The starting design is an antibody Fv that sits across a short helix and the neighbouring strands and loops of its target, a bacterial OB-fold domain-containing protein from Comamonadaceae. All structures and binding effects here are computed, not measured, and may be mistaken.

Target sequence: MLAGGTAFANPAHAPAAAAAPGGYAGPSSVPVSTVRQLLDSGRDDQQVRLQGRIVSHDGGKHYTFADDSGRIPVEIKARHFPPGRTVGAEQRVELHGEFEKGRHKTEVEVERLVVLN

Starting design: VH: EVQLQESGPSLVKPSQTLSLTCSVTGDSISNRGASWIRKFPGNKLEYMGYIFNERFIIYHPSLKSRISITRDTSKNQYYLQLNSVTTEDTATYYCARDGFRYWGQGTSVTVSS VL: DIVLTQSPATLSVTPGDSVSLSCRASQSVDNSLHWYQQKSHESPRLLIKYASQSLSGIPSRFSGSGSGTDFTLSINSVETEDFGMYFCQQLFKEPLTFGGGTKLEIK

Folding the sequences together gives this model.
Amino acid sequence: MLAGGTAFANPAHAPAAAAAPGGYAGPSSVPVSTVRQLLDSGRDDQQVRLQGRIVSHDGGKHYTFADDSGRIPVEIKARHFPPGRTVGAEQRVELHGEFEKGRHKTEVEVERLVVLN
Amino acid sequence: EVQLQESGPSLVKPSQTLSLTCSVTGDSISNRGASWIRKFPGNKLEYMGYIFNERFIIYHPSLKSRISITRDTSKNQYYLQLNSVTTEDTATYYCARDGFRYWGQGTSVTVSS
Amino acid sequence: DIVLTQSPATLSVTPGDSVSLSCRASQSVDNSLHWYQQKSHESPRLLIKYASQSLSGIPSRFSGSGSGTDFTLSINSVETEDFGMYFCQQLFKEPLTFGGGTKLEIK
């Protein structure tokens, strides 16, 4: 068979992979994307799952996230950080959120942060 | 539809700085990234780097010491500067956007004494 | 850097033949691989994104398959306008890299 997997869901697939509510930490139907893939082909309001590191705090709730393919601004409210635990620039994390692609900003609004390894 | 066009000198002397412009029409560059790519004689393509904005610029490690990628959103243009060129920098230079879906026509640059 | 090895270097075919072009990555790039066509004196043209995703305006005779390290571009019933260079590119890890290309030429 010559059919391969796809990197992105088409627009008709966009709402199928909503972030899991309420503390579920198991498998997710939202595929992991790379930062480059998201910047190049992401749709506004697309649900996303990224794996990488939070490499700088840029003021307030704004941070820079990076993986091997690039960097992207993210917005992380304080409540999404694990309580009683410091997440440093070397800590691998998985971010779940919504890609915002607009006239004045391109970023991920983080809805959940999972510490990896 | 987004269109890109590269411009700059076609001949540069060794040790000089190559400066190229990528002009974009049909869309704003404010929240969109772009890449620079070059094609050497012999059909070898090399990704040179990427700019999203002034805080998010990526350079190919082999070029990092002599490359600069910038933009001017008021002119809707991206810029490539390559310092200390040699004959090995002779190539056709391209800019590309939207995940390499849109490419400029390319501009041929020869580095020669 | 992730090295992409394309084979064969040159492929000679008669119009109407179906062909497969190979791209092998030195490490997994998941599905983050694009295919391009470039004809003489033209810019690269994106044919397939993310291993297998089609694009509007690209003839359906072009298709892509594979994941991880082994990727294939298939051209079903080659047409005379299809002759030229074909490149793969990985977008998984910076620096992004291209394969060395396959030349598709008339037999």

H: and L: mark the binder's heavy and light chains, each numbered sequentially, while target residues have no prefix.

The helix presents R36, which forms a salt bridge with L:E94, hydrogen-bonds to H:S35 and H:Y47, and rests against H:Y50, H:F100 and L:L96. In CDR-H2, H:F52 and H:F56 cover a patch that includes L39 and P73, and H:R55 pairs with D58. CDR-H1 meets the stretch from K101 to T106.

What does H:Y50→F/H:G99→A do to this design?

Prediction: The candidate underperforms in silico and is set aside. H:Y50 in CDR-H2 originally lies against R36 and L39, while H:G99 in CDR-H3 grazes D40. Removing the tyrosine hydroxyl and adding a methyl at the glycine leaves no reliable pose, so contacts cannot show which edit matters.

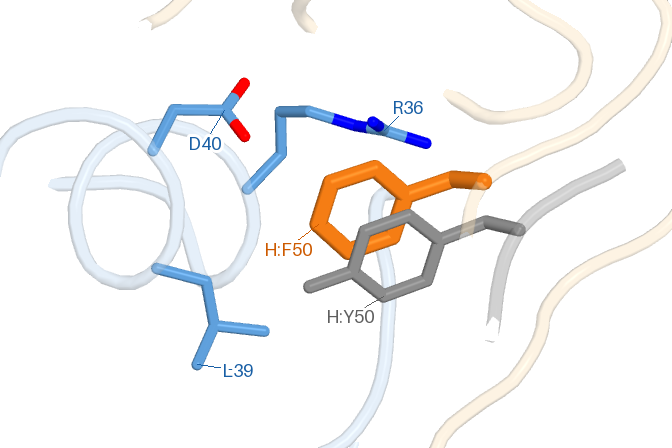
H:Y50→F near R36, L39 and D40, with the old side chain gray, the new one orange and target residues blue. The close-ups each come from a single predicted structure, whose polar contacts are dashed; the text counts only contacts that most of the models share.

How does L:L91→I, in CDR-L3, compare?

Prediction: Predicted binding is essentially unchanged, and the starting design stays. Leucine only brushes R36, D40 and S69, and isoleucine still brushes R36 and S69. Such a loose contact probably accepts either shape of hydrophobic side chain.

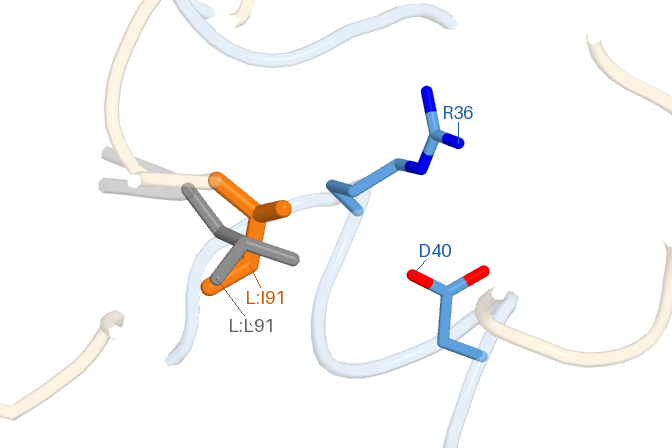
L:L91→I beside R36 and D40.

What happens with H:R32→N, in CDR-H1?

Prediction: The candidate is less likely to bind, by the model. Arginine lies against the similarly charged K101, and asparagine replaces that contact with a hydrogen bond. However, neighbouring H:N31 loses its packing with H104 and K105, which may outweigh the gain.

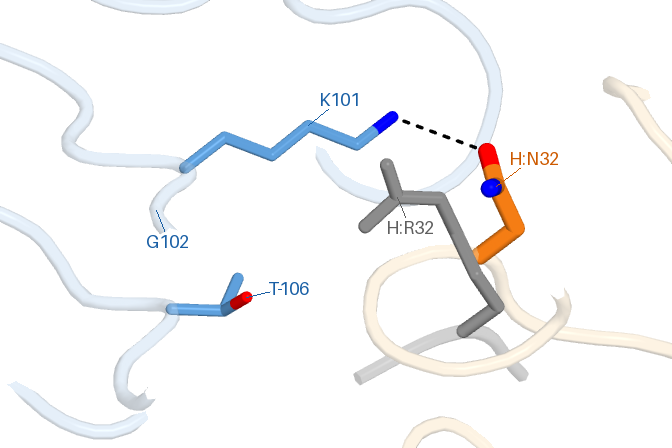
H:R32→N with K101, G102 and T106.

What is the effect of L:L96→W, in CDR-L3?

Prediction: Predicted binding is greatly reduced. Leucine rests against R36, whereas tryptophan yields no dependable pose. Its large ring may not fit among the side chains already surrounding that arginine.

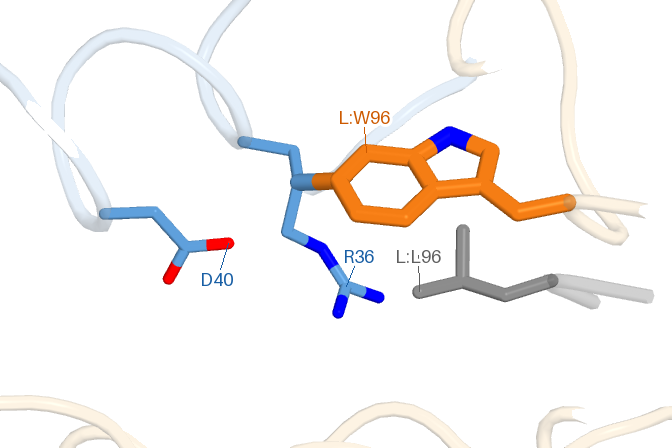
L:L96→W near R36 and D40.

How does H:I57→P, in CDR-H2, fare?

Prediction: It outperforms the start in silico and becomes the best design so far. The isoleucine backbone hydrogen-bonds to R71, while proline makes no lasting target contact. The contacts do not explain the gain, though proline may stiffen the loop in a useful shape.

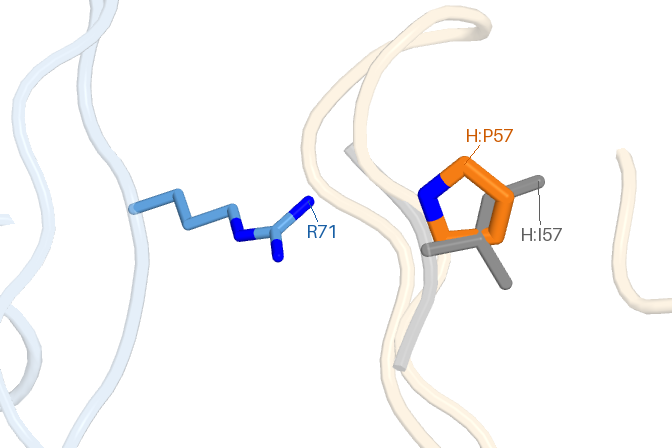
H:I57→P next to R71.

With proline in place, what comes of H:F56→M/H:G99→L?

Prediction: The pair underperforms badly in silico and is dropped. H:F56 had covered T64 and P73, with H:G99 skimming D40, but now no trustworthy pose emerges. Losing the flat ring, crowding the glycine site, or both could be responsible.

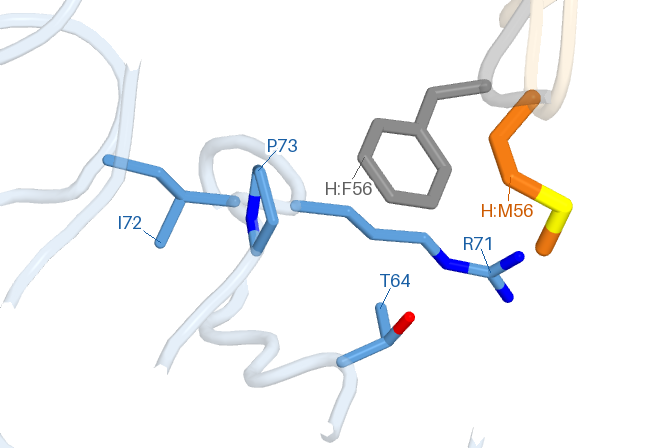
H:F56→M near T64, R71, I72 and P73, with the variant laid onto the earlier design's pose.

What about L:L91→I/L:F92→Q, both in CDR-L3?

Prediction: Predicted binding is improved, and both edits are kept. L:I91 brushes R36 and S69 as leucine did, while L:Q92 retains faint contact with D68 and S69 and just reaches T34. Glutamine may suit these polar neighbours better than phenylalanine. The isoleucine edit was neutral earlier, which hints at glutamine's role, but glutamine is untested alone.

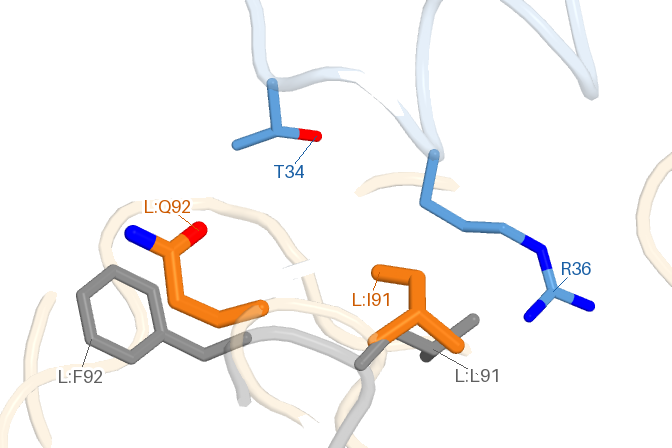
L:L91→I/L:F92→Q with T34 and R36.

Where does L:Y50→L/L:L96→D leave the design?

Prediction: By the model, this candidate is far less likely to bind. In CDR-L2, leucine keeps the tyrosine's contact with Q37. L:D96 turns a slight touch on R36 into a salt bridge, but the pose shifts, L:E94 loses its own bridge to R36, and H:N31 loses its hydrogen bond to the G102 backbone. The new acid may compete with the existing one.

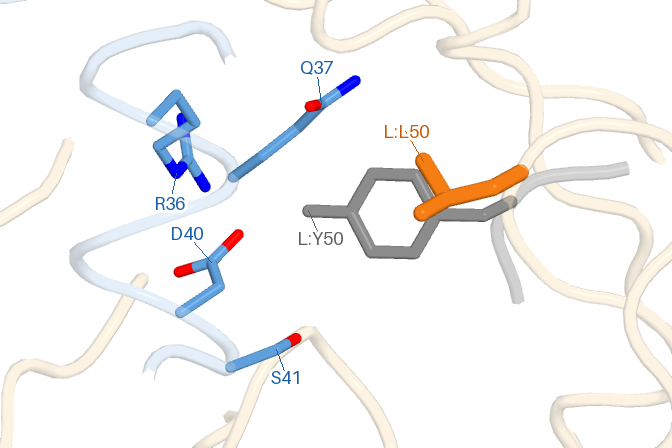
L:Y50→L near R36, Q37, D40 and S41.

What follows from H:F52→N, in CDR-H2?

Prediction: Modelled binding is sharply reduced. Phenylalanine presses against L39 and T106, but asparagine hardly reaches them, and the pose moves. A small polar amide seems a poor substitute for a ring covering this largely nonpolar spot.

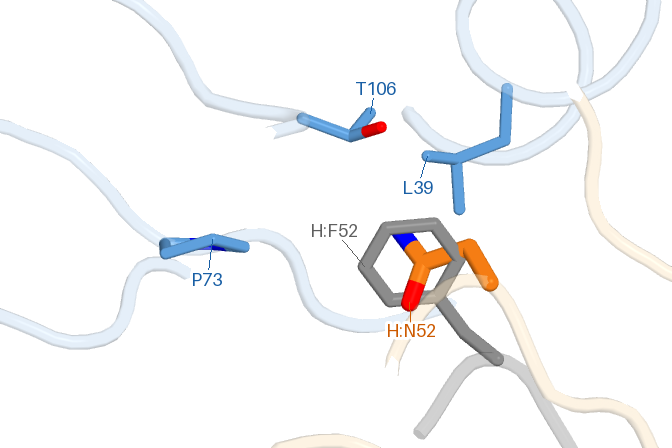
H:F52→N with L39, P73 and T106.

How does the design respond to H:Y50→R?

Prediction: It underperforms the best design so far by a wide margin in silico. Arginine lies against R36 as tyrosine did, but brings two positive charges together. Repulsion is a plausible cost, as is losing the aromatic ring.

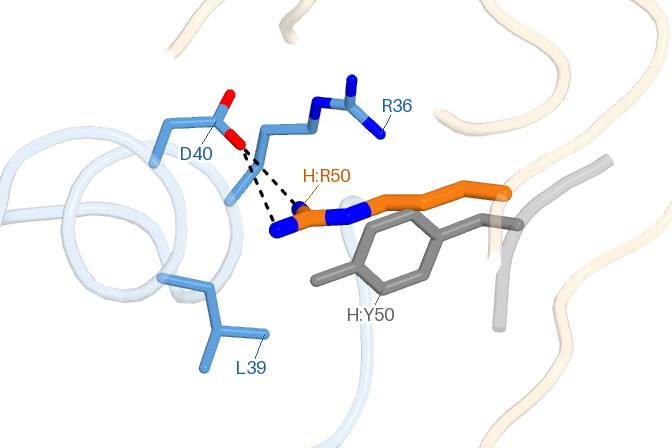
H:Y50→R beside R36, L39 and D40.

What does L:K93→Y do in CDR-L3?

Prediction: Binding becomes much less likely, by the model. Both side chains rest on D68, but tyrosine lacks the positive charge that may suit this acidic neighbour. H:F100 also loses its packing against R36, so the effect may extend beyond the edited site.

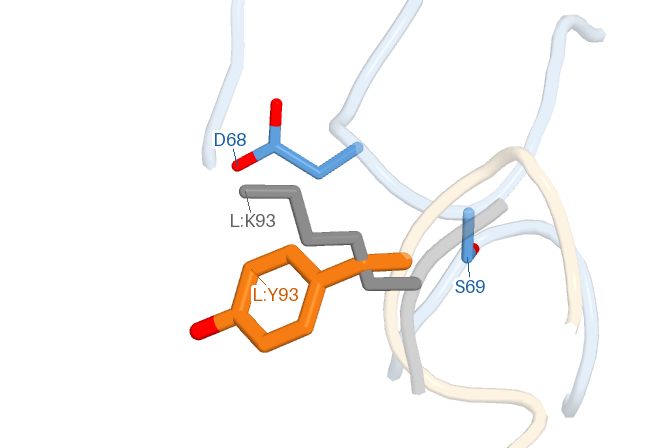
L:K93→Y next to D68 and S69.

How does H:R32→Q/H:Y50→E turn out?

Prediction: Predicted binding is strongly reduced. Glutamine removes the like charge near K101 but holds no steady contact, and H:E50 replaces packing on R36 with a salt bridge. The light chain gains hydrogen bonds to Q37 and D40 and packing on R36, yet H:S35 and H:F100 both lose their hold on that arginine. An opposite charge may not compensate for disturbing its surroundings, though the two edits cannot be separated.

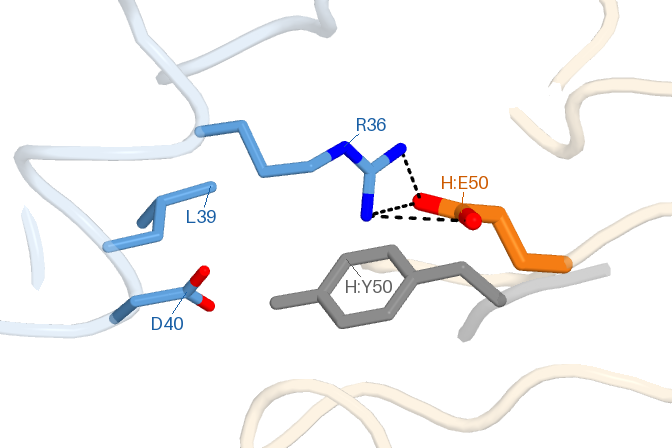
H:Y50→E with R36, L39 and D40.

What is the result of H:N31→S, in CDR-H1?

Prediction: The candidate is more likely to bind, by the model, and is carried forward. Asparagine hydrogen-bonds to the G102 backbone, whereas serine bonds to K101 through both backbone and side chain. Next door, H:R32 gains hydrogen bonds to the backbones of L39 and D40 and settles against D40. The shorter side chain may let the loop seat arginine at the helix end, where exposed carbonyls welcome a positive donor.

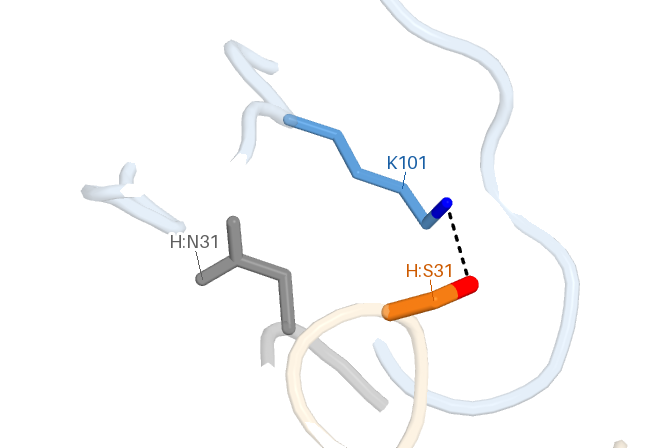
H:N31→S beside K101, with the old binder laid onto the new pose.

From there, what does H:R32→G/L:E94→D bring?

Prediction: This pair underperforms in silico. Glycine gives up arginine's hydrogen bonds to the L39, D40 and G42 backbones and its packing on D40, S41 and K101. Aspartate preserves the backbone bond to D68 and the contact with S69 but loses the R36 salt bridge, perhaps because it is shorter. Either loss could matter.

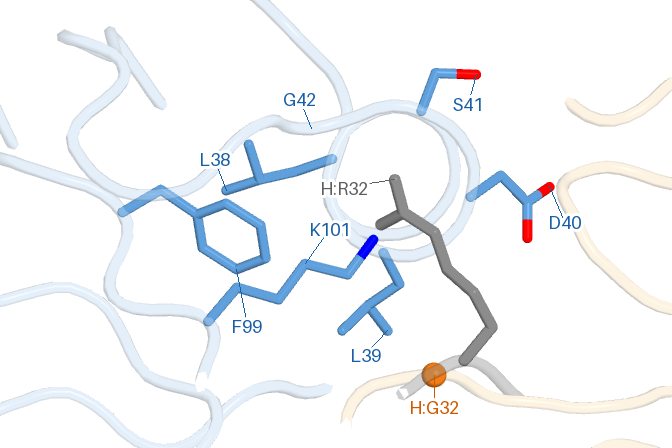
H:R32→G among L38, L39, D40, S41, G42, F99 and K101.

And H:P57→A/L:E94→L?

Prediction: Computed binding is greatly reduced. The binder adopts a different pose, with H:A57 grazing H104 where proline had grazed R71. L:L94 lies against G59, without glutamate's links to R36, D68 and S69. Removing a charged anchor and relaxing CDR-H2 may both contribute.

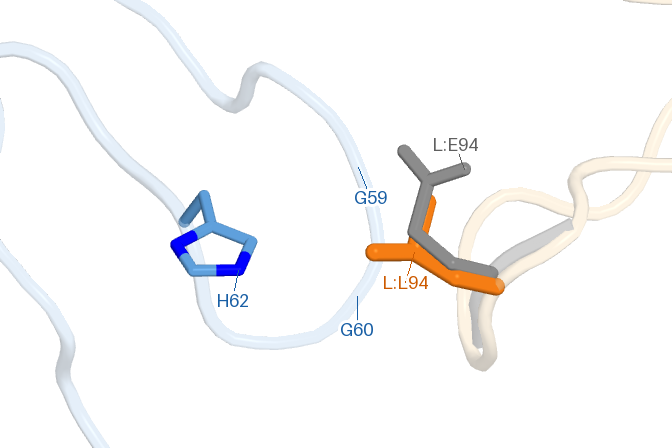
L:E94→L near G59, G60 and H62, with the old binder laid onto the new pose.

What happens when CDR-H3 takes H:G99→K?

Prediction: The model finds it far less likely to bind. Glycine skims D40, and although lysine could in principle pair with that acid, no reliable pose results. Candidates carrying alanine or leucine here also lacked one, suggesting that the site needs glycine's small size or backbone freedom.

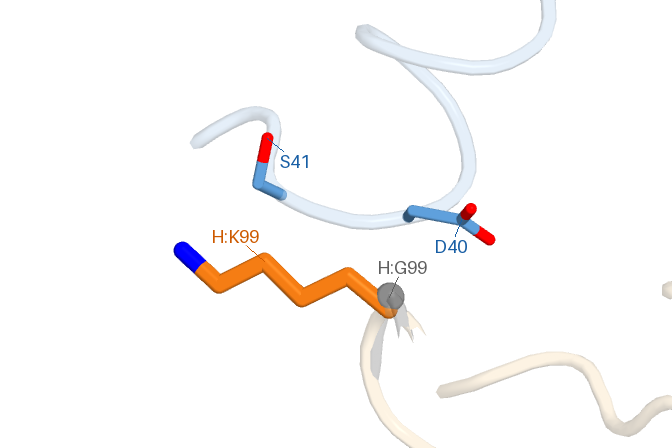
H:G99→K next to D40 and S41.

How does H:I58→L/L:L96→E compare?

Prediction: It underperforms heavily in silico. In CDR-H2, leucine rests on G70 where isoleucine only brushed S69 and G70. L:E96 turns a faint contact with R36 into a salt bridge, but L:E94 loses its bridge and H:R32 its bond to the L39 backbone. As with L:D96, the added acid appears to displace an existing partner, though neither acid is tested alone.

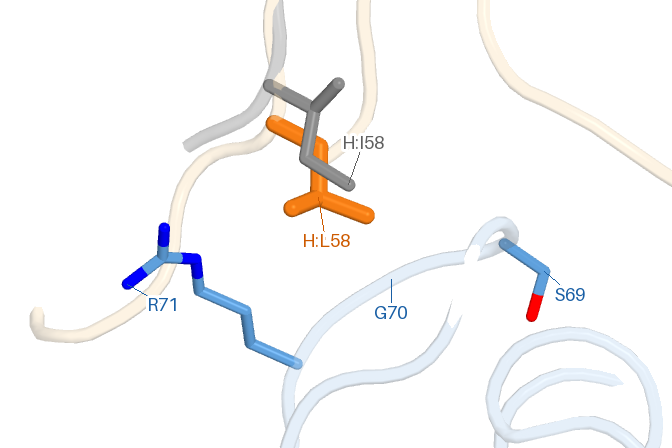
H:I58→L with S69, G70 and R71.

What is the outcome of H:S31→N/H:R55→V?

Prediction: Predicted binding is much reduced, and the pair is set aside. Valine abandons the D58 salt bridge, while the restored asparagine bonds to T106 and the G102 backbone instead of K101. The pose shifts, and H:R32 loses its grip on L39 and D40. Asparagine was already less favored than serine, so the cost of valine itself is uncertain.

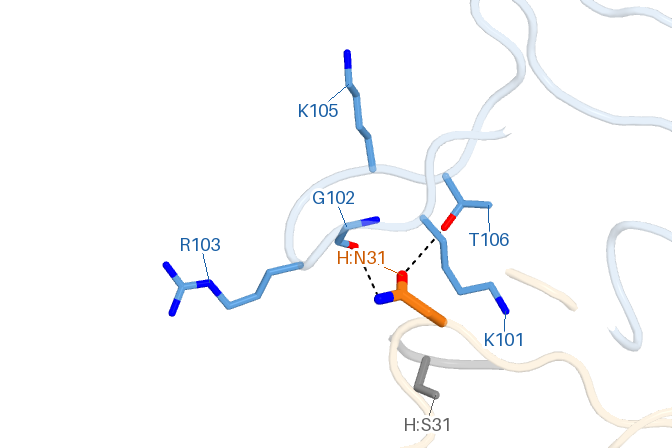
H:S31→N near K101, G102, R103, K105 and T106.

The best design overall carries H:N31→S/H:I57→P/L:L91→I/L:F92→Q. It far outperforms the start in silico, and its interface is predicted with confidence.

Final design: VH: EVQLQESGPSLVKPSQTLSLTCSVTGDSISSRGASWIRKFPGNKLEYMGYIFNERFPIYHPSLKSRISITRDTSKNQYYLQLNSVTTEDTATYYCARDGFRYWGQGTSVTVSS VL: DIVLTQSPATLSVTPGDSVSLSCRASQSVDNSLHWYQQKSHESPRLLIKYASQSLSGIPSRFSGSGSGTDFTLSINSVETEDFGMYFCQQIQKEPLTFGGGTKLEIK

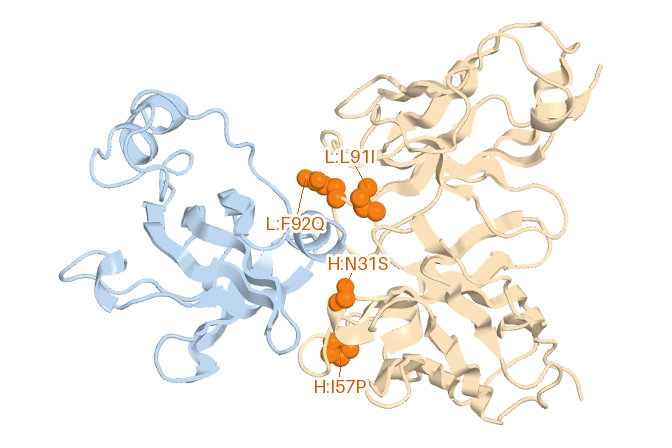
The whole final complex, with the target pale blue, the binder pale orange and side chains that differ from the start as orange spheres.

The predictions favor a binder that surrounds R36 with a glutamate at L:94, aromatic rings at H:50 and H:100, and hydrogen bonds from H:S35 and H:Y47. They favor aromatic cover over L39 and P73, most clearly from H:F52 and probably from H:F56. A small serine at H:31 suits K101 and appears to help H:R32 reach the helix end, while lysine at L:93 suits D68 and arginine at H:55 probably suits D58. At the margins, proline at H:57 and the L:I91 and L:Q92 pair are favored despite little direct contact.

They argue against adding a side chain at H:99, tryptophan at L:96, a small polar residue at H:52 and a positive charge at H:50. Extra acids beside R36 also look unfavorable, although they appear only in paired edits: each new salt bridge comes with the loss of contacts already holding that arginine.